# Shaping a nanobody against a Terriglobus LysM protein

The target is a LysM peptidoglycan-binding domain-containing protein from Terriglobus, possibly just one domain of it: MADQAALEQKYAKVGQVLTGFSDVGSKMDGIFMNGDKLVLKCEVPSKVVVNRVWDTIKQVDPSYSDFEIQMAQTGPDEQPYTIKHGDTLSAICQRFYGNANKYPQVAQANHADANNIPVGTTIQLPVLS

The starting binder is a nanobody, numbered sequentially along its chain rather than by an antibody scheme: QVQLQESGGGLEQPGGSLRLSCATSGVLLWLYNIGWYRQAPGKQRELVATFFYDGRTDYADFVEGRFTISRDNAKNTVYLQMNGLRPEDTAVYYCHAFRLFSENIPNRDYWGQGTQVTVSS

Modelled complex:
């Protein structure tokens, strides 16, 4: 018999990633059991964040047979992001793609110099594979 | 079952520092708001700081920038760094956890046993 507390612990990394995007519009709406599956209901701001959450689910358990996510995308596919003091594209890419090495693709997509990122500039984080 | 264990209290001089720890078990930090409360003798228990499940923080006005709440997800621990201590900070400090998204959980509030902080006058 599935135990909600045990499944919440198993998928805790998914919850941590999701809530780590609260500043850009992610919101957890509920967590509950449906049969033997843990269900997480949430809103995410972009396809970029959708993919980040899915990658995390598969890292926890590639079969995810005991987990269901009901994820509503509330915004566009690309993720707008406003550059803050101290940001680097590689750190932004680690956050949004789980992979810092995506920064050249992000710089190219924005016609930006990866080594000179103006504070206050809004860039678009593209959907990447 | 949820358990909270405070540590790090003690005796300090005015202007000194202490770091309180709240070790949690049975608490998945992404599903709980964790806070610190304090209670001085003869006074009501009052909120000091909250670390929300989504990473936001909030502080009582009397903190005046002197305390910082933080969370270490890997250690399942919430900290209260207390700087610039004053005699009026003398109290028992309690860790408090509030379970979110709890359709099937009738009791959502959990408290630790408390740790004494004493600031000499």
């Amino acid at each position: 018999m599935a135990d909600q507390a045990a499944l919440e612990q198993k998928y805790a990394k998914v919850g941590q990633v999701l809530t780590g995007f609260s500043d850009v519009g992610s919101k957890m709406d509920g967590i509950f059991m449906n049969g033997d599956k843990l269900v997480l209901k949430c809103e995410v701001p972009s396809k970029v964040v959708v993919n980040r959450v899915w990658d995390t689910i598969k890292q926890v358990d590639p079969s995810y047979s005991d987990f269901e996510i009901q994820m509503a995308q509330t915004g566009p596919d690309e993720q707008p992001y406003t550059i803050k003091h101290g940001d680097t594209l590689s750190a932004i890419c680690q956050r949004f793609y789980g992979n810092a090495n995506k920064y050249p693709q992000v710089a190219q997509a924005n016609h930006a110099d990866a080594n000179n990122i103006p504070v206050g500039t809004t860039i678009q984080l593209p959907v990447l594979s | 079952q949820v358990q909270l264990q405070e540590s790090g209290g003690g005796l300090e001089q005015p202007g000194g520092s202490l770091r309180l720890s709240c070790a949690t078990s049975g608490v998945l930090l992404w599903l709980y708001n964790i806070g610190w409360y304090r209670q001085a003798p003869g006074k009501q228990r009052e909120l000091v700081a909250t670390f929300f499940y989504d990473g936001r923080t909030d502080y009582a006005d009397f903190v005046e920038g002197r305390f910082t709440i933080s969370r270490d997800n890997a250690k399942n621990t919430v900290y209260l760094q207390m700087n610039g201590l004053r005699p009026e900070d003398t109290a028992v400090y309690y860790c408090h956890a509030f379970r979110l998204f709890s359709e099937n959980i009738p009791n959502r509030d959990y408290w630790g046993q408390g740790t004494q902080v004493t600031v000499s006058s």

The site combines helical target residues (Q4, E8, Q9, A12, G15, Q16 and T19) with a loop residue, S22, and a stretch of strand running through M28, D29, G30 and I31.

In the nanobody's CDR1, L28 rests against target E8 and Q9, W30 covers A12, G15, M28 and I31, and L31 meets E8 and I31. In CDR2, Y53 lies against target T19 and M28. From CDR3, R99 forms a salt bridge with E8, while F101 sits along the target strand.

All structures here are computed, and every verdict on binding comes from a prediction of the interface rather than a measurement. Each trial makes one or more substitutions in the parent, the best design so far, and is compared with it.

## Across the CDR loops

What does L28I/W30Y/R99T do to the starting design? It ranks far worse, and the model cannot place it reliably on the target. The substitutions branch the leucine beside target E8 and Q9, put a hydroxyl-bearing ring over A12 and G15, and remove the charge that pairs with E8. Any of these could be responsible.

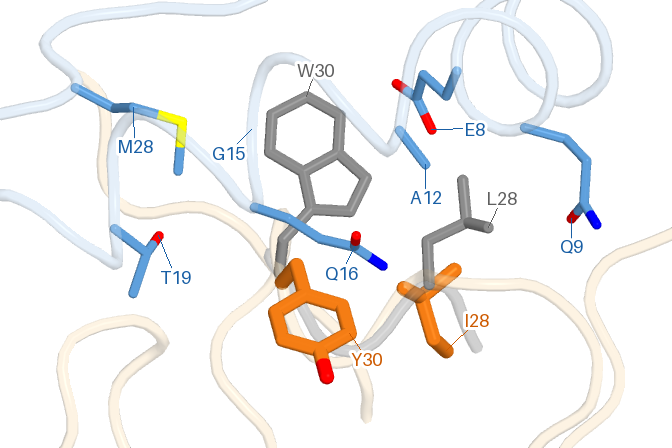
W30Y and L28I near target E8, Q9, A12, G15 and M28, with old side chains in gray, new ones in orange and target residues in blue. Only one of the repeated predictions is pictured each time, with dashes for its possible hydrogen bonds; the text goes by what most predictions agree on, which may be fewer bonds.

How does Y53R fare on its own? Predicted binding is sharply reduced. The tyrosine lies against target T19 and M28, and with arginine no dependable binding geometry emerges. A flexible, charged chain is probably a poor replacement for a ring beside these uncharged residues.

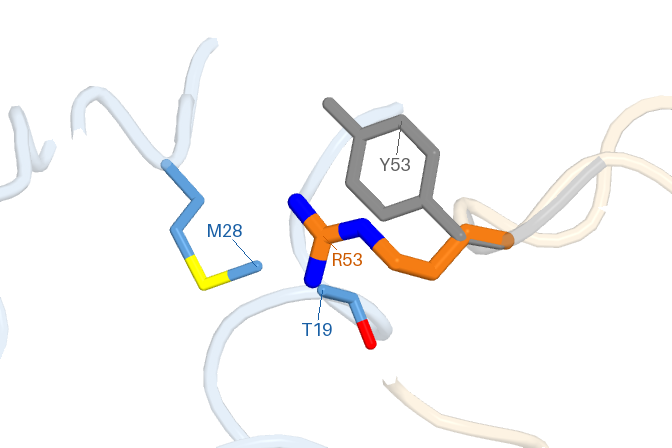
Y53R beside target T19 and M28, with the variant laid onto the earlier design's pose.

What about W30D/D54T/F101V? This variant is predicted to bind far worse, and its position on the target is uncertain. Binder D54 only grazes target T19 and S22, whereas W30 and F101 cover much of the site's nonpolar surface. Losing both rings is a plausible cause, though the effects cannot be separated.

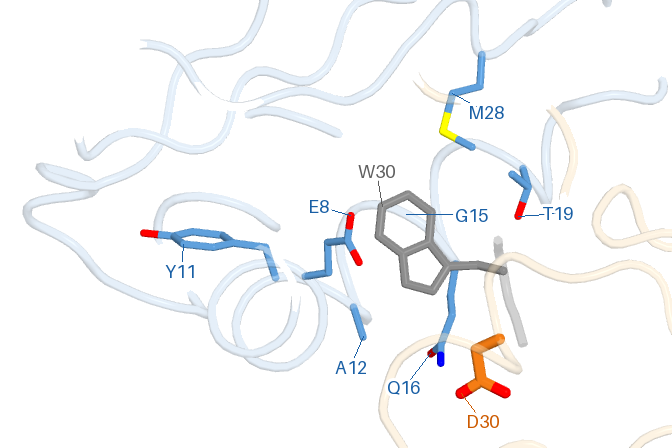
W30D near target A12, G15 and M28, with the variant laid onto the earlier design's pose.

Where does L28F/Y53D/R99N land? It ranks far below the parent, with no settled arrangement to inspect. The binder gains bulk beside target E8 and Q9, trades the ring at T19 and M28 for an acid, and gives up its salt bridge. The trial cannot say which matters most.

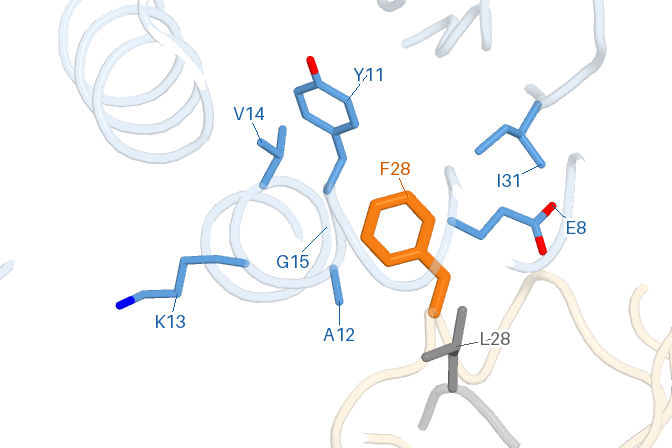
L28F with target residues including E8, Y11, A12 and I31.

## Binder position 30 and the helix face

What happens with W30F/D54N/E103F? It ranks worse. Phenylalanine offers a smaller ring to target A12 and G15, asparagine removes a charge at the edge near T19 and S22, and binder E103 has no lasting target contact to lose. The variant's placement is too uncertain to show which substitution does the harm.

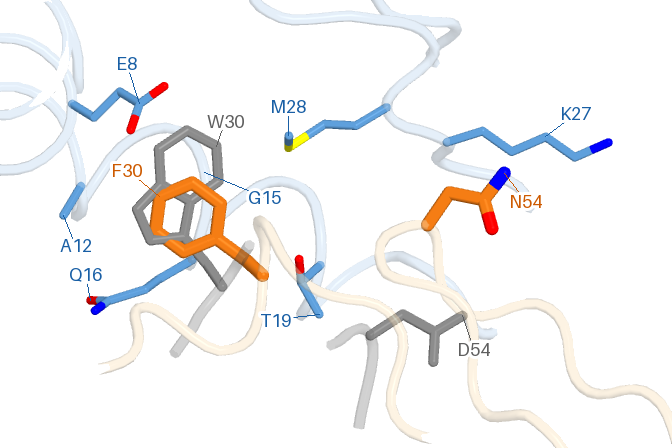
W30F and D54N with target residues including A12, G15, T19 and M28.

And if the set is W30F/I34V/D54N? Predicted binding drops steeply, again without a trustworthy model of the complex. Binder I34 makes no steady contact with the target, so any effect of shortening it is likely indirect. W30F and D54N recur from the previous trial, and neither has been tested apart from the other.

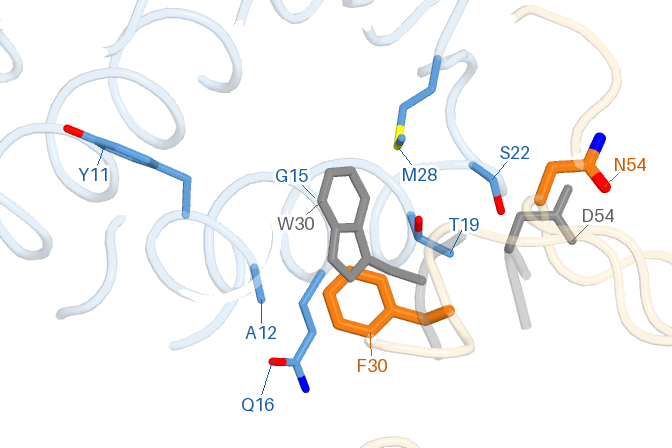
W30F and D54N with target residues including A12, G15, T19 and S22.

What does the single substitution W30Q bring? The design ranks far worse and no longer docks convincingly. The tryptophan lies over target A12 and G15, which leave the helix surface open to a flat ring, and it reaches M28 and I31 as well. A slim, polar glutamine probably cannot cover that patch.

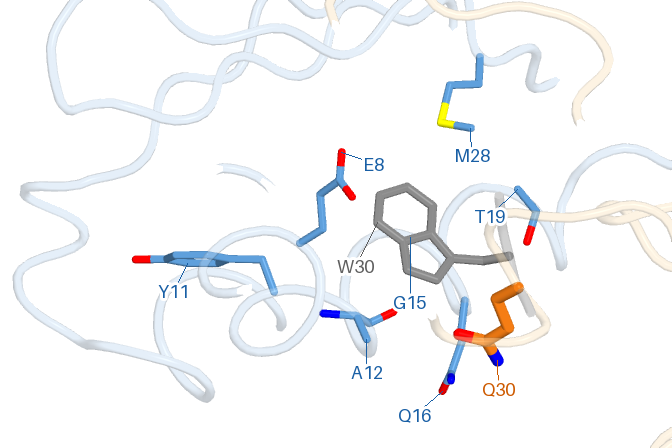
W30Q near target A12, G15 and M28, with the variant laid onto the earlier design's pose.

How does W30F/L31I/D54N compare? It is predicted to bind much worse than the parent. Binder L31 touches target E8 and I31, and isoleucine keeps its greasy character while moving the branch nearer the backbone. With no reliable structure and the W30F/D54N pair present again, the loss cannot be pinned on that shape change.

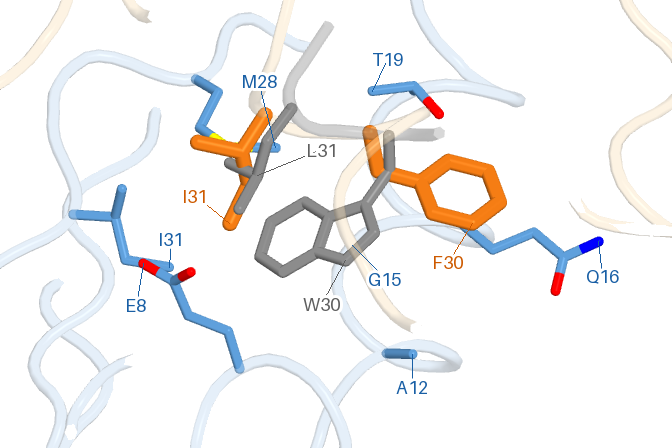
W30F and L31I with target residues including E8, A12, M28 and I31.

## The target strand and E8

What follows from F101A? Predicted binding is reduced, and the binder's placement becomes doubtful. The phenylalanine runs along target M28, D29, G30 and I31, where glycine lets a ring approach the backbone closely. Alanine's methyl group presumably leaves most of that surface uncovered.

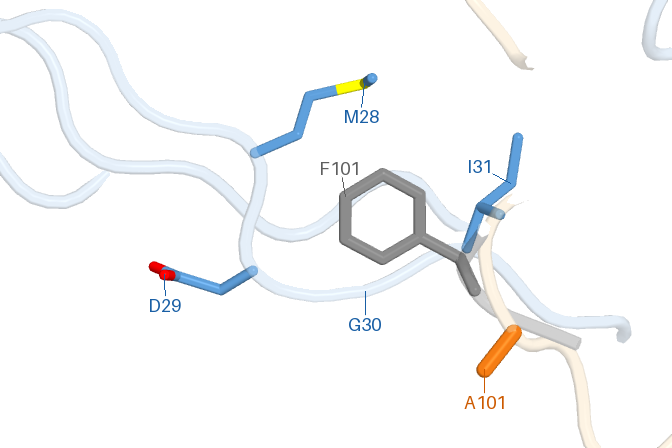
F101A beside target M28, D29, G30 and I31.

How does the interface respond to L31K? The variant ranks far worse, with no well-defined complex. A lysine might in principle pair with target E8, but the leucine it replaces also touches the hydrophobic target I31. The result suggests that nonpolar packing is worth more here than an added positive charge.

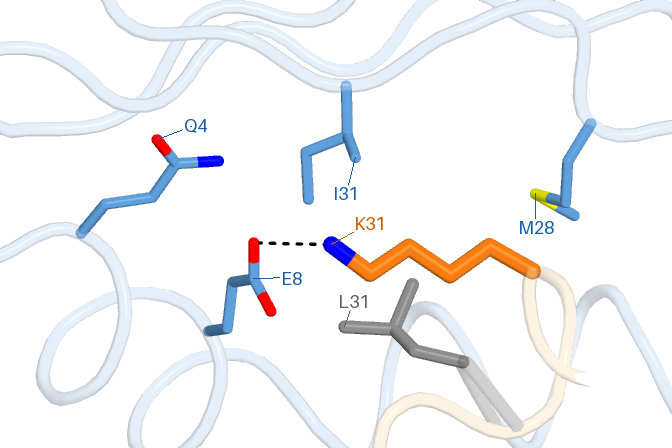
L31K with target Q4, E8, M28 and I31.

What comes of R99K? Predicted binding is greatly reduced, and the model finds no clear way to seat the binder. Lysine keeps the charge that R99 offers target E8, but it is shorter and lacks the flat guanidinium group that can hydrogen bond to both carboxylate oxygens. The salt bridge seems to depend on geometry as well as charge.

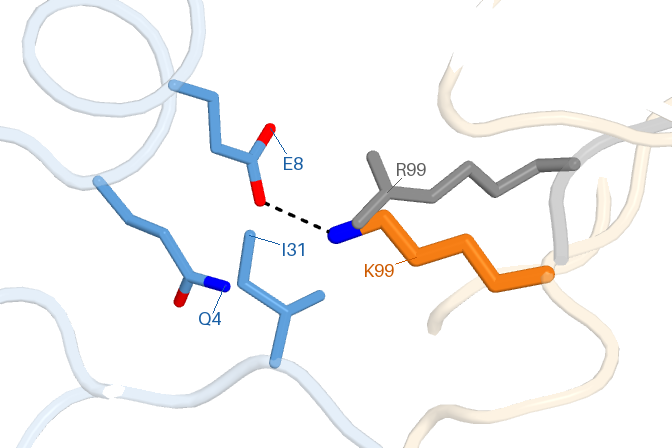
R99K with target Q4, E8 and I31.

What is the effect of L28D/Y53P/F101I? It ranks far worse, leaving the new contacts unresolved. Aspartate brings a negative charge next to target E8, proline constrains CDR2 while removing the ring at T19, and isoleucine replaces the flat face on the strand. Each is a plausible liability, and none is isolated.

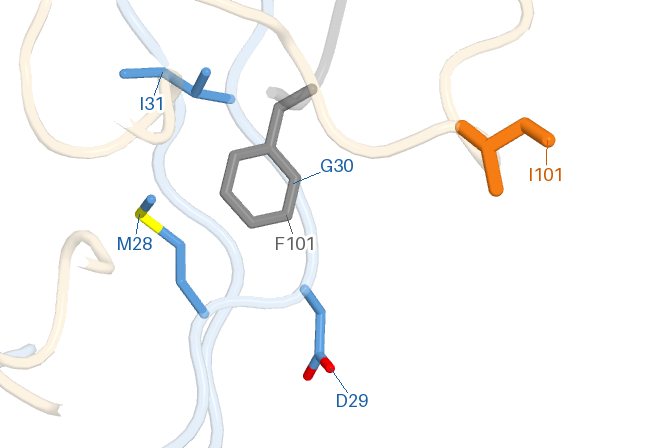
F101I beside target M28, D29, G30 and I31, with the variant laid onto the earlier design's pose.

## The helix face and the surrounding loops

What does W30F do by itself? It is predicted to bind better and becomes the parent. F30 keeps the contacts with target A12, G15 and M28 but not I31, and binder Y53 loses touch with M28. Those losses do not explain the gain, though a compact, wholly nonpolar ring may sit more comfortably on the helix. The earlier W30F variants therefore probably suffer from their other substitutions, with D54N common to them all.

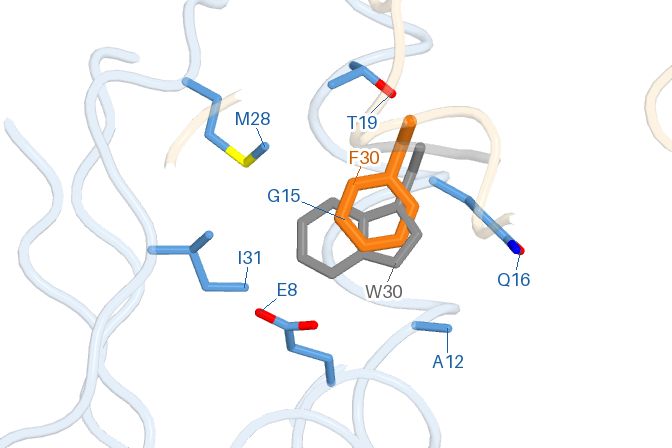
W30F with target residues including A12, G15, M28 and I31.

With F30 in place, how does N104D fare? It ranks far worse. Binder N104 has no steady target contact, while the aspartate brushes target Q4 and I31. Elsewhere, binder L28 picks up A12, and F30 gains Q16 and T19 but leaves M28. An acid near hydrophobic I31 may be nudging the binder into a poorer fit, despite the added contacts.

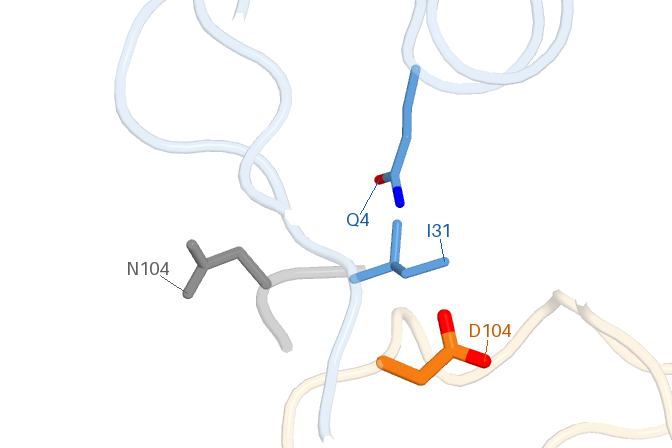
N104D near target Q4 and I31, with the old binder laid onto the new pose.

What does L29F/F98R/N107E change? Predicted binding is improved, and all three substitutions join F30 in the new parent. None of these binder positions holds a steady target contact before or after. However, binder L28 now reaches target A12, and F30 gains target I31. The substitutions may act by adjusting how the loops sit, but no single one can take the credit.

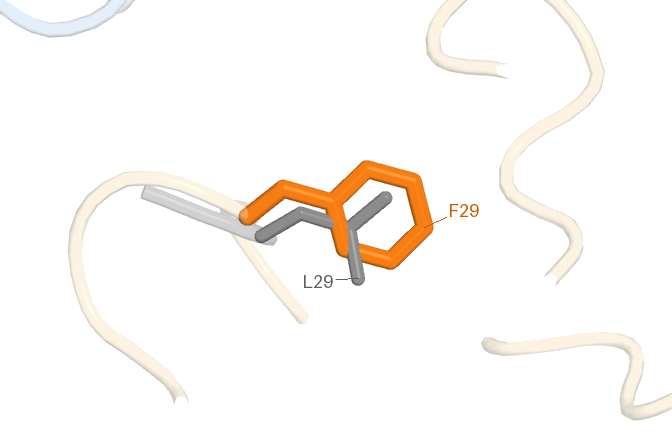
L29F, with no target residue close enough to be drawn.

## The salt bridge and the edges of the site

What does R99T do to this parent? It is predicted to bind far worse, and its orientation on the target is no longer clear. Threonine is short and neutral, so it cannot reproduce the salt bridge with target E8. Together with R99K, this points to a specific need for arginine.

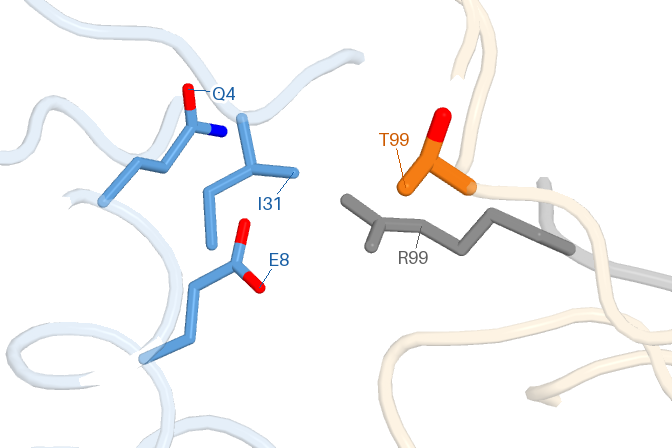
R99T with target Q4, E8 and I31.

Where does Y53H/D54T/I105D stand? It ranks about the same, so the parent stays. H53 only skims target T19 and M28, where the tyrosine rests on T19, and T54 keeps the aspartate's contact with S22. Binder position 105 remains without a steady contact, and L28 loses target A12. This edge seems to tolerate a smaller ring and a neutral neighbour, at least in this combination.

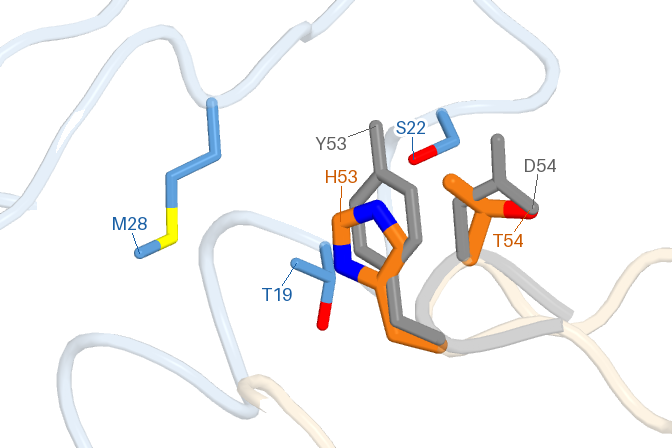
D54T and Y53H with target T19, S22 and M28.

What about I34V alone? Predicted binding is essentially unchanged, and the substitution is not kept. Neither side chain has a steady hold on the target, and binder L28 slips away from target A12 at no evident cost. Although the parent now differs, this makes I34V a less likely cause of the loss with W30F/I34V/D54N.

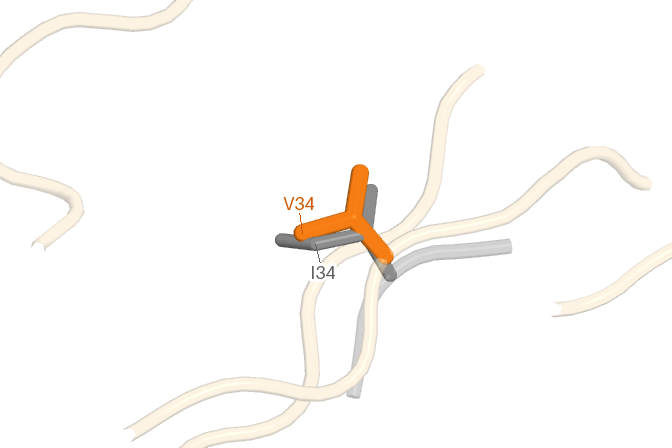
I34V, with no target residue close enough to be drawn.

## What this target wants from a binder

The best design carries L29F/W30F/F98R/N107E and ranks far better than the start, with a confidently predicted interface: QVQLQESGGGLEQPGGSLRLSCATSGVLFFLYNIGWYRQAPGKQRELVATFFYDGRTDYADFVEGRFTISRDNAKNTVYLQMNGLRPEDTAVYYCHARRLFSENIPERDYWGQGTQVTVSS

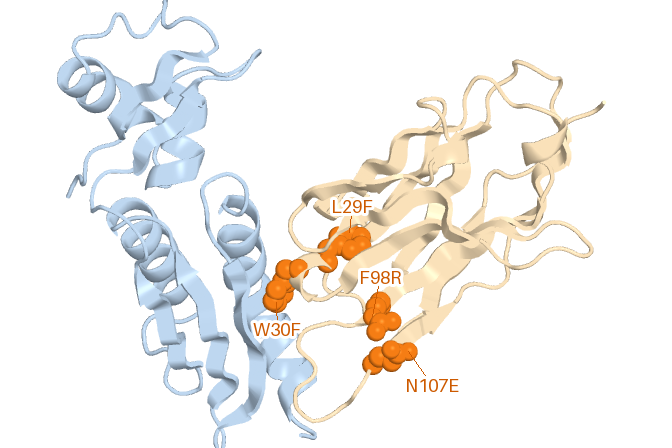
The whole final complex, with the target in pale blue, the binder in pale orange and side chains that differ from the start as orange spheres.

The predictions favor a nonpolar ring at binder position 30, with phenylalanine ahead of tryptophan. In the final model it spans target A12, G15, T19, M28 and I31. They also favor arginine at 99 for the salt bridge with target E8, leucine at 31 against target E8 and I31, and phenylalanine at 101 on target M28 and D29.

At the edges, binder L28 lies against target E8, Q9 and A12, though it is never varied alone. Y53 meets target T19 and D54 meets S22, and histidine and threonine appear acceptable there together. Behind the contacts, F29, R98 and E107 are favored as a set.

The predictions argue against glutamine at binder position 30, lysine at 31, arginine at 53, lysine or threonine at 99, alanine at 101 and aspartate at 104. D54N is suspect but never isolated. Overall, they favor flat rings over the target's small and nonpolar residues, with an arginine placed to meet E8.